Changing side chains on a minibinder against 5-formyltetrahydrofolate cyclo-ligase

The starting design is a helical minibinder of 70 residues, modelled against 5-formyltetrahydrofolate cyclo-ligase from Oligoflexus.

Target sequence: MHKATLRKQLLQKRLAMPESEWCDKSQKLVQQLLTWMKGQTFDHYILYRSFRREPSLEQLAALLPVQATYYPRIQGQSMDFYSSSGAFVTNRFGLEEPEPHPAHQLLTFSPKTLLIIPALAYDHRCFRLGYGGGFFDRFLAHHKVTTLGVCFEAFLVNELPTEPHDHPVQSVSTDSRFLTAPP

Starting binder: MEFLRELDPRERRVFERRERRLQERRAALVAAGASREEIRAVDNAYGEMVMEFELLNAGLIDDEEFLNQD

This is the structural model for those sequences.
């Protein structure tokens, strides 16, 4: 099955999710994240604002230090990251992005940076199916960070189509379980 | 950008035409010694264009008028 067809099918399935189910499963996913994070120390957390029924991380964000929490903003073909201490604007597509104040920009990345990556689907090898713009792939090609993919359990599939340049994330959490990429 | 291979020929021609216009505007600003803020505005417009075509490809935007503006 081609990625384009799969993207459309999975997005339609996700958008059909009732609001109450979306809220309930988002809360369960945040509990999984909190359990996984116990006993770990990160300098910076990169989250996302939910777009089109992605799992909500609002309850996680409320428990993290504002000065250590960052969100992406698209800039050309790349992404910049800005602290949650600044203002957010909603773009014409409904995506919330931080205002690009240089004093709030995250400029250094390391394995002590946690990057939480939403996707339409993950597979059991921790490969993702996104929208095809390649923003995370381009960022990850140049930076070593700790990666954690998130999706609802219903969007964890057996095997996604992949290409030679696709890279899995290190781990995936759903609302039901946690997976680590094979060595 | 993986979605570019998934666009139909008309969608791809519209993308390529808009991309060229933004690239030309950026080059003109650079040649004129424009500020970083002015160049960032063009780069922001490019990112929004990429997102718009991603959403079109995913079926979230179905706007024939959008494609006909070029």
């Amino acid at each position: 099955m081609h990625k384009a067809t799969l993207r459309k099918q999975l997005l339609q399935k996700r958008l059909a999710m009732p609001e109450s189910e979306w809220c309930d499963k988002s809360q369960k996913l945040v509990q999984q994240l909190l359990t996984w994070m116990k006993g770990q120390t990160f300098d910076h957390y990169i989250l996302y604002r939910s777009f089109r029924r992605e799992p909500s991380l609002e309850q996680l964000a409320a428990l993290l230090p504002v000065q250590a929490t960052y969100y992406p903003r698209i800039q050309g073909q790349s992404m910049d990251f800005y602290s949650s201490s600044g203002a957010f604007v909603t773009n014409r597509f409904g995506l919330e992005e931080p205002e690009p104040h240089p004093a709030h920009q995250l400029l250094t990345f390391s394995p002590k940076t946690l990057l939480i990556i939403p996707a339409l689907a993950y597979d059991h090898r921790c490969f993702r199916l996104g929208y095809g713009g390649g923003f995370f792939d381009r960022f990850l090609a140049h930076h070593k960070v700790t990666t954690l993919g998130v999706c609802f359990e219903a969007f964890l599939v057996n095997e996604l189509p992949t290409e030679p340049h696709d890279h899995p994330v290190q781990s995936v959490s759903t609302d039901s379980r946690f997976l680590t990429a094979p060595p | 950008m993986e979605f570019l291979r998934e666009l139909d020929p008309r969608e791809r021609r519209v993308f390529e035409r808009r991309e060229r216009r933004l690239q030309e505007r950026r080059a003109a600003l650079v040649a004129a010694g424009a500020s970083r803020e002015e160049i960032r505005a063009v780069d922001n417009a490019y990112g929004e264009m990429v997102m718009e075509f991603e959403l079109l490809n995913a079926g979230l935007i179905d706007d024939e008028e959008f494609l006909n503006q070029d």

The binder's first helix lies against the target's Lys3, Arg7 and Gly132. Its third helix supplies most of the remaining interface, running from the target's Gln75 past Arg92 and Phe93 to Tyr131. All structures and effects described here are computed predictions, and none has been confirmed by experiment. Each mutant of the binder is compared with the reference, the best design up to that point.

The first mutant changes glutamate 6 to serine and glutamate 52 to arginine. Glu6 forms a salt bridge with the target's Arg7, while Glu52 pairs with its Arg92 and rests on its Phe93. The mutant ranks far worse, with no reliable placement on the target, and is dropped. Losing both charge pairs and setting arginine against arginine could explain this, though the two effects cannot be separated.

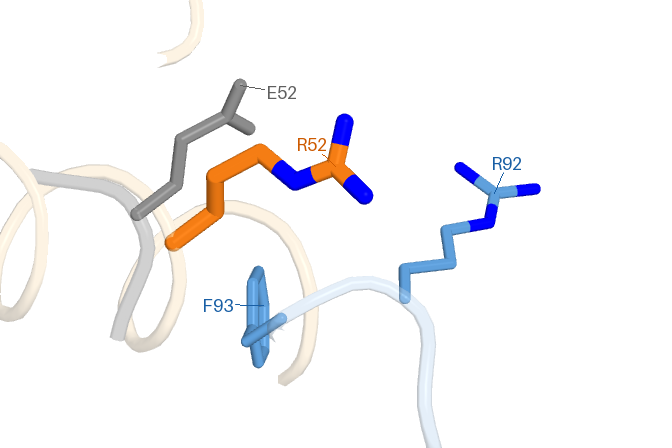
Glutamate 52 to arginine near the target's Arg92 and Phe93, with the old side chain gray, the new one orange and target residues blue. Here and below, any dashes link polar atoms that lie close in one sampled model; the description keeps to bonds found in a majority of the models.

Next come arginine 5 to glutamate and arginine 40 to glutamate. Arg5 pairs with the target's Glu163, and Arg40 only grazes its Gln75. The combination is predicted to be neutral, so the reference stands. Glu5 finds no lasting partner and Glu40 stays peripheral, suggesting that neither positive charge matters much.

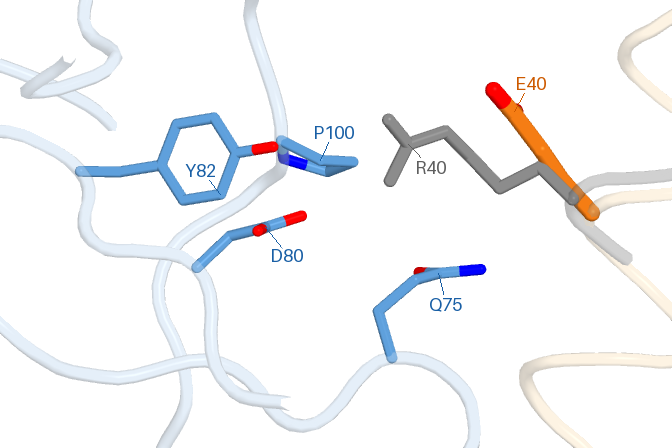
Arginine 40 to glutamate, with the target's Gln75, Asp80, Tyr82 and Pro100.

Changing asparagine 44 to glutamate replaces a side chain in the third helix that hydrogen bonds to the target's Gln75. This is predicted to boost binding, and the mutant becomes the reference. Glu44 forms a salt bridge with the target's Arg73, and the binder's Asp43 settles against Gln75. Engaging that arginine plausibly helps.

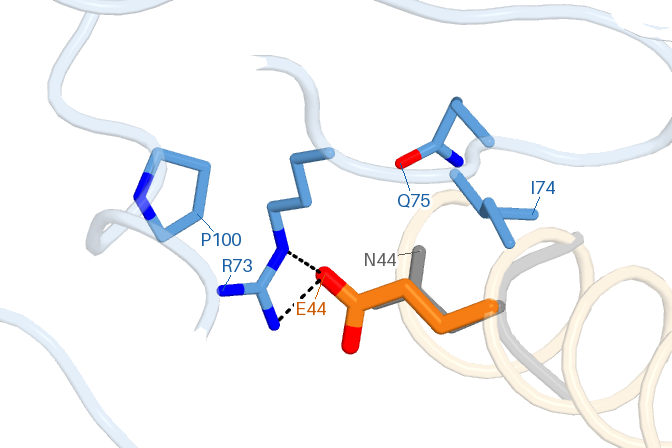
Asparagine 44 to glutamate, with the target's Arg73, Ile74, Gln75 and Pro100.

Another mutant combines arginine 40 to alanine with glutamate 48 to arginine. In the reference, Arg40 hydrogen bonds to the target's Gln75 and Glu48 pairs with its Arg92. The mutant comes out behind in the prediction and is set aside. Arg48 finds the target's Glu97 but sits near its positive Arg73, and the binder's Tyr46 loses its hydrogen bond to the target's Gln77. The new salt bridge apparently cannot repay these costs.

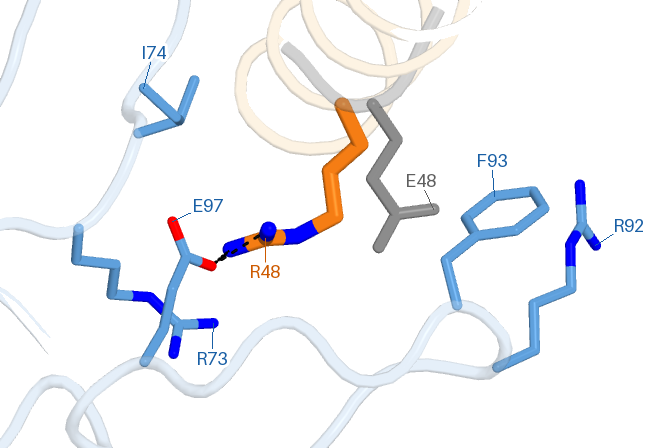
Glutamate 48 to arginine, with the target's Arg73, Ile74, Arg92, Phe93 and Glu97.

Arginine 5 to threonine tests the partner of the target's Glu163 on its own. The ranking is essentially unchanged, and Arg5 stays. Thr5 makes no consistent contact, so the salt bridge seems dispensable, perhaps because water competes well for these charges.

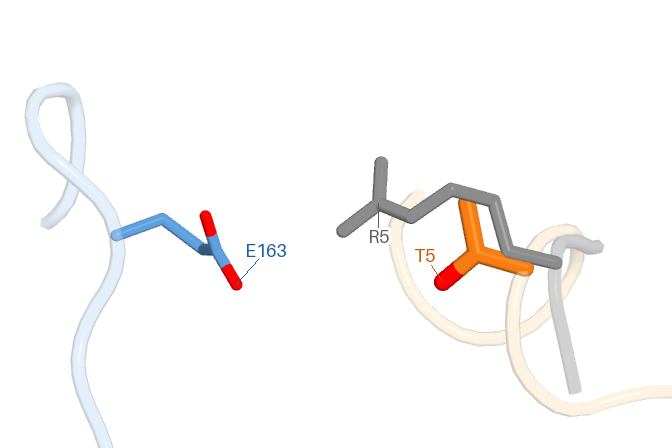
Arginine 5 to threonine, with the target's Glu163.

Glutamate 52 to glutamine keeps the shape but removes the charge of the residue touching the target's Arg92 and Phe93. The change is predicted to diminish binding and is not kept. Gln52 still lies on Phe93, but the salt bridge is gone, and the binder's Met51 loses contact with the target's Phe51. So close a substitution points to the negative charge as the useful feature.

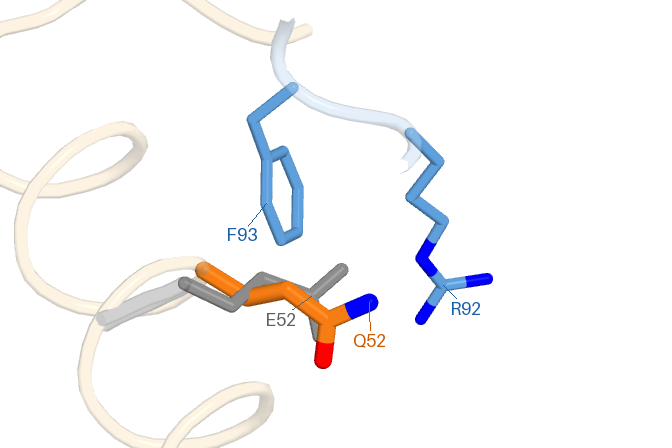
Glutamate 52 to glutamine, with the target's Arg92 and Phe93.

Phenylalanine 3 to serine is then paired with glutamate 52 to tryptophan. Phe3 covers the target's Gly132 and Gly133 and makes a backbone hydrogen bond to Gly132, while Glu52 holds its Arg92. This pair is predicted to be strongly deleterious and is discarded. No convincing complex emerges. Losing the charge at 52 probably contributes, and serine may be too small to cover the glycines.

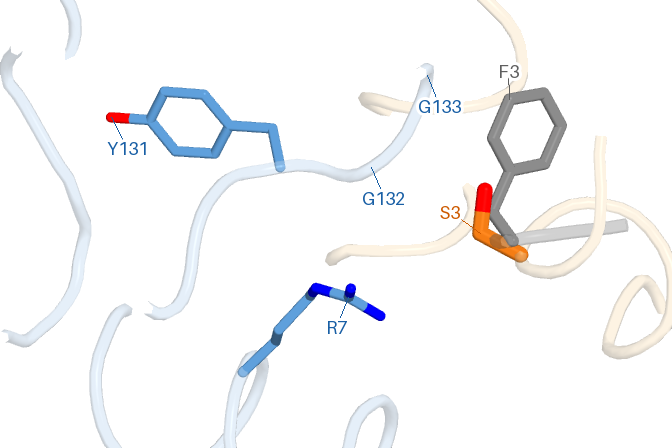
Phenylalanine 3 to serine, with the target's Arg7, Tyr131, Gly132 and Gly133.

The following mutant carries glutamate 2 to isoleucine and tyrosine 46 to leucine. Glu2 forms salt bridges with the target's Lys3 and Arg7, though it also lies near the acidic Glu163 and Asp166. Tyr46 rests on the target's Gly76 and Gln77, hydrogen bonding to the latter. The mutant falls far behind in the prediction and is rejected. Its position on the target is uncertain, but neither hydrophobic replacement could reproduce those polar side-chain interactions.

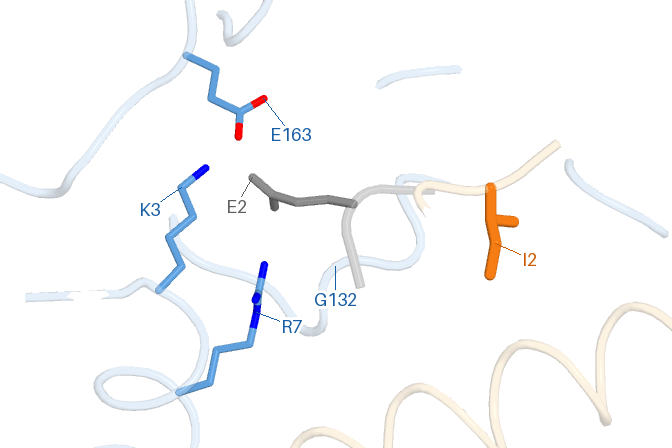
Glutamate 2 to isoleucine, overlaid on the earlier design's pose, with the target's Lys3, Arg7, Gly132 and Glu163.

Glutamate 2 to methionine and arginine 5 to valine alter the residues that pair with the target's Lys3 and Arg7 and with its Glu163, respectively. The result ranks much worse, has no dependable binding mode and is left behind. Since position 5 has tolerated other changes, losing Glu2 is the likelier cause, although it is not tested alone.

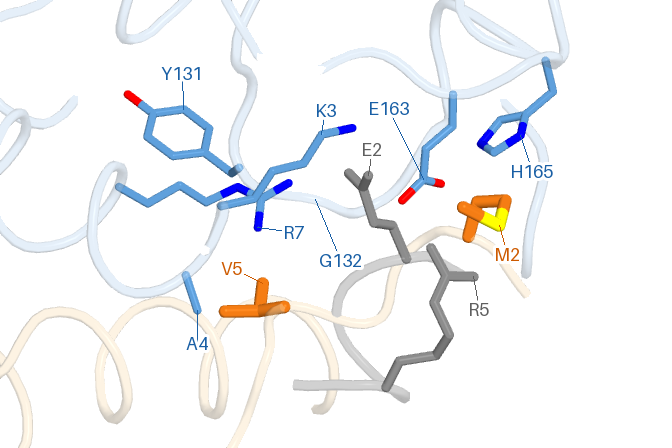
Glutamate 2 to methionine and arginine 5 to valine, with the target's Lys3, Ala4, Arg7, Tyr131, Gly132, Glu163 and His165.

Glutamate 6 to aspartate comes with glutamate 48 to glycine, affecting partners of the target's Arg7 and Arg92. Together they are predicted to diminish binding sharply, and the reference is retained. The complex is too uncertain to inspect. Aspartate may not reach far enough, while glycine both removes a charge and tends to destabilize a helix.

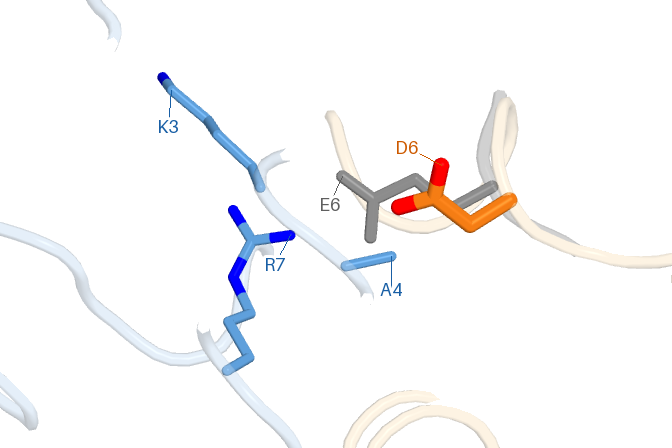
Glutamate 6 to aspartate, with the target's Lys3, Ala4 and Arg7.

Near the binder's C terminus, phenylalanine 66 to alanine and glutamine 69 to arginine replace residues with no persistent target contact. The mutant ranks better, and both changes are carried forward. Ala66 stays off the interface, Arg69 lies against the target's Arg92, and the binder's Ala58 touches its Tyr131. Arginines can stack despite their like charges, but the contacts do not clearly explain the gain or assign it to either change.

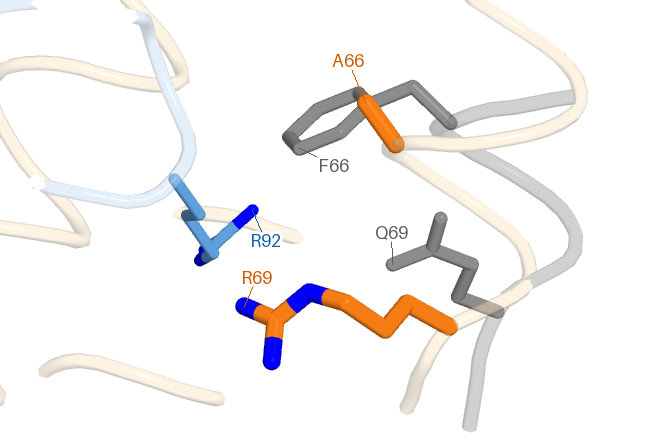
Glutamine 69 to arginine and phenylalanine 66 to alanine, with the target's Arg92.

Glutamate 44 to serine revisits the residue now paired with the target's Arg73. It is predicted to be beneficial and enters the reference. Ser44 gives up the salt bridge and hydrogen bonds to the target's Gln75, while the Ala58 contact lapses. Negative charge is evidently not required here. Because the original asparagine also bonded to Gln75, serine's advantage may lie in a more compact fit.

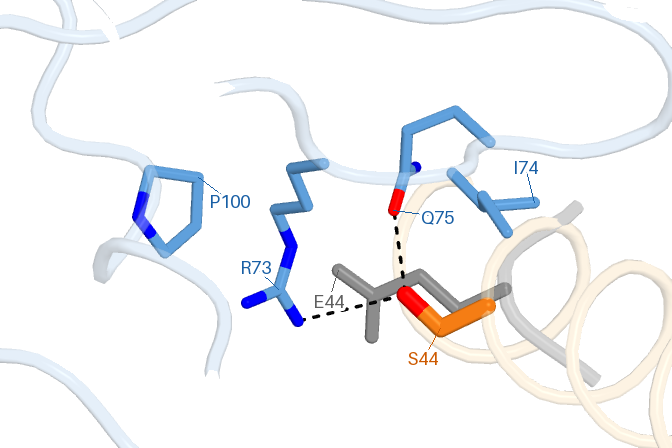
Glutamate 44 to serine, with the target's Arg73, Ile74, Gln75 and Pro100.

Arginine 40 to alanine now appears alone, shortening a residue that touches the target's Pro100 and hydrogen bonds to its Gln75. The predicted effect is neutral, and Arg40 remains. Ala40 merely brushes Gln75, so the long side chain seems to add little. In hindsight, Arg48 probably caused the earlier setback involving Ala40, although the background has since changed.

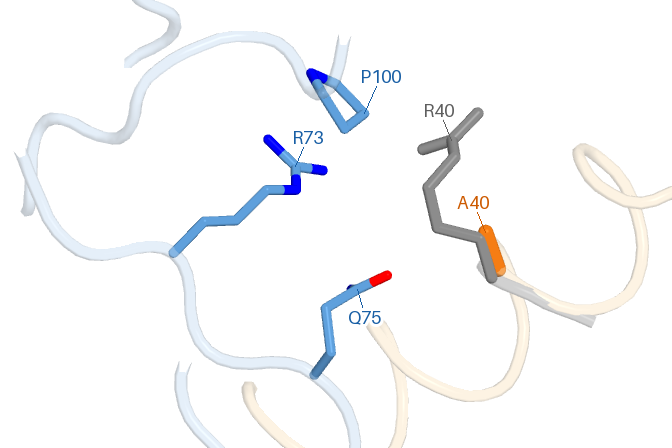
Arginine 40 to alanine, with the target's Arg73, Gln75 and Pro100.

Arginine 5 to lysine preserves the positive charge opposite the target's Glu163. The mutant ranks about level with the reference and is not adopted. Lys5 hardly reaches Glu163, again suggesting that this pairing contributes little.

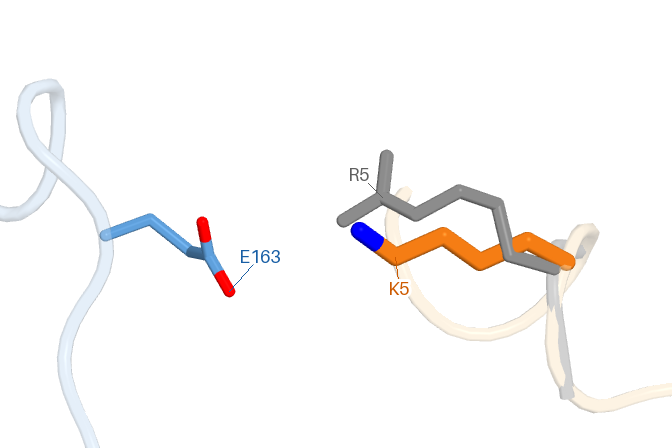
Arginine 5 to lysine, with the target's Glu163.

Glutamate 11 to glutamine and glutamate 54 to glutamine each remove a negative charge. Glu11, in the second helix, has no regular target contact, whereas Glu54 lies on the target's Tyr131 and Gly133 and hydrogen bonds to the latter's backbone. The mutant comes out ahead in the prediction and becomes the reference. Gln11 stays clear of the target, Gln54 keeps only Tyr131, and the binder's Ala58 and Arg69 regain their contacts with the target's Tyr131 and Arg92. A neutral amide may be cheaper to bury beside the aromatic ring, but neither change is isolated.

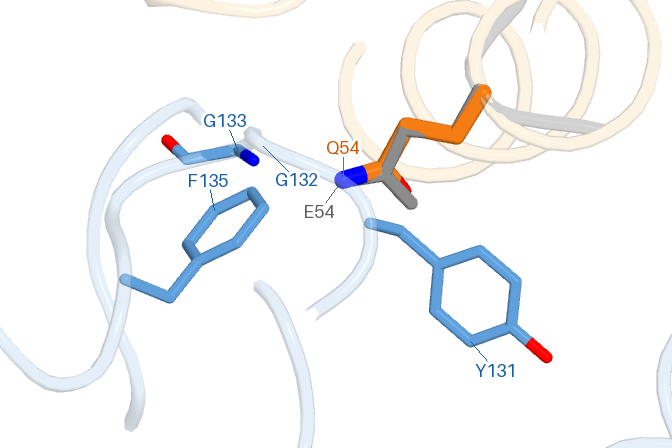
Glutamate 54 to glutamine, with the target's Tyr131, Gly132, Gly133 and Phe135.

Methionine 1 to valine changes the terminal residue resting on the target's Gly133. It ranks worse, so methionine stays. Val1 touches the same glycine, leaving the contacts no explanation to offer, though a short, branched side chain may fit less closely.

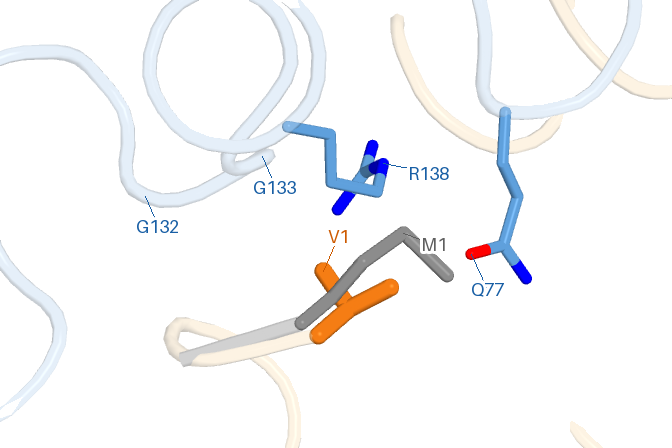
Methionine 1 to valine, with the target's Gln77, Gly132, Gly133 and Arg138.

The best design overall differs from the start by Gln11, Ser44, Gln54, Ala66 and Arg69. It ranks far better, with a confidently predicted interface in which Ser44 hydrogen bonds to both Arg73 and Gln75 of the target.

Final binder: MEFLRELDPRQRRVFERRERRLQERRAALVAAGASREEIRAVDSAYGEMVMEFQLLNAGLIDDEEALNRD

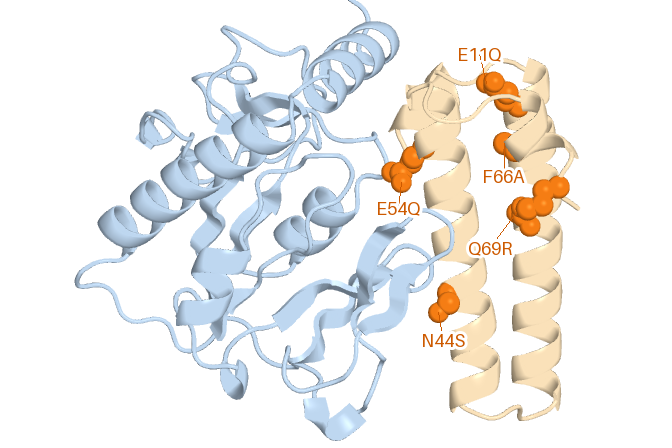
The final complex, with the target pale blue, the binder pale orange and side chains that differ from the start as orange spheres.

For this target, the predictions favor binder glutamates facing its basic residues: Glu2 and Glu6 at Lys3 and Arg7, and Glu48 and Glu52 at Arg92. The evidence is cleanest for Glu52, as the others change only in pairs. They also favor a small polar residue at binder position 44, methionine over valine at 1 and, as parts of paired changes, glutamine at 11 and 54, alanine at 66 and arginine at 69. Positions 5 and 40 appear permissive.

The modelled interface also relies on the binder's Phe3 over the target's Gly132 and Gly133, and on Tyr46 beside its Gln77. The binder's Val50, Met51 and Leu55, never varied here, provide hydrophobic cover for the target's Phe135, Phe93 and Phe51. The predictions argue against neutralizing, shortening or reversing the four key glutamates, and against treating every salt bridge as equally valuable.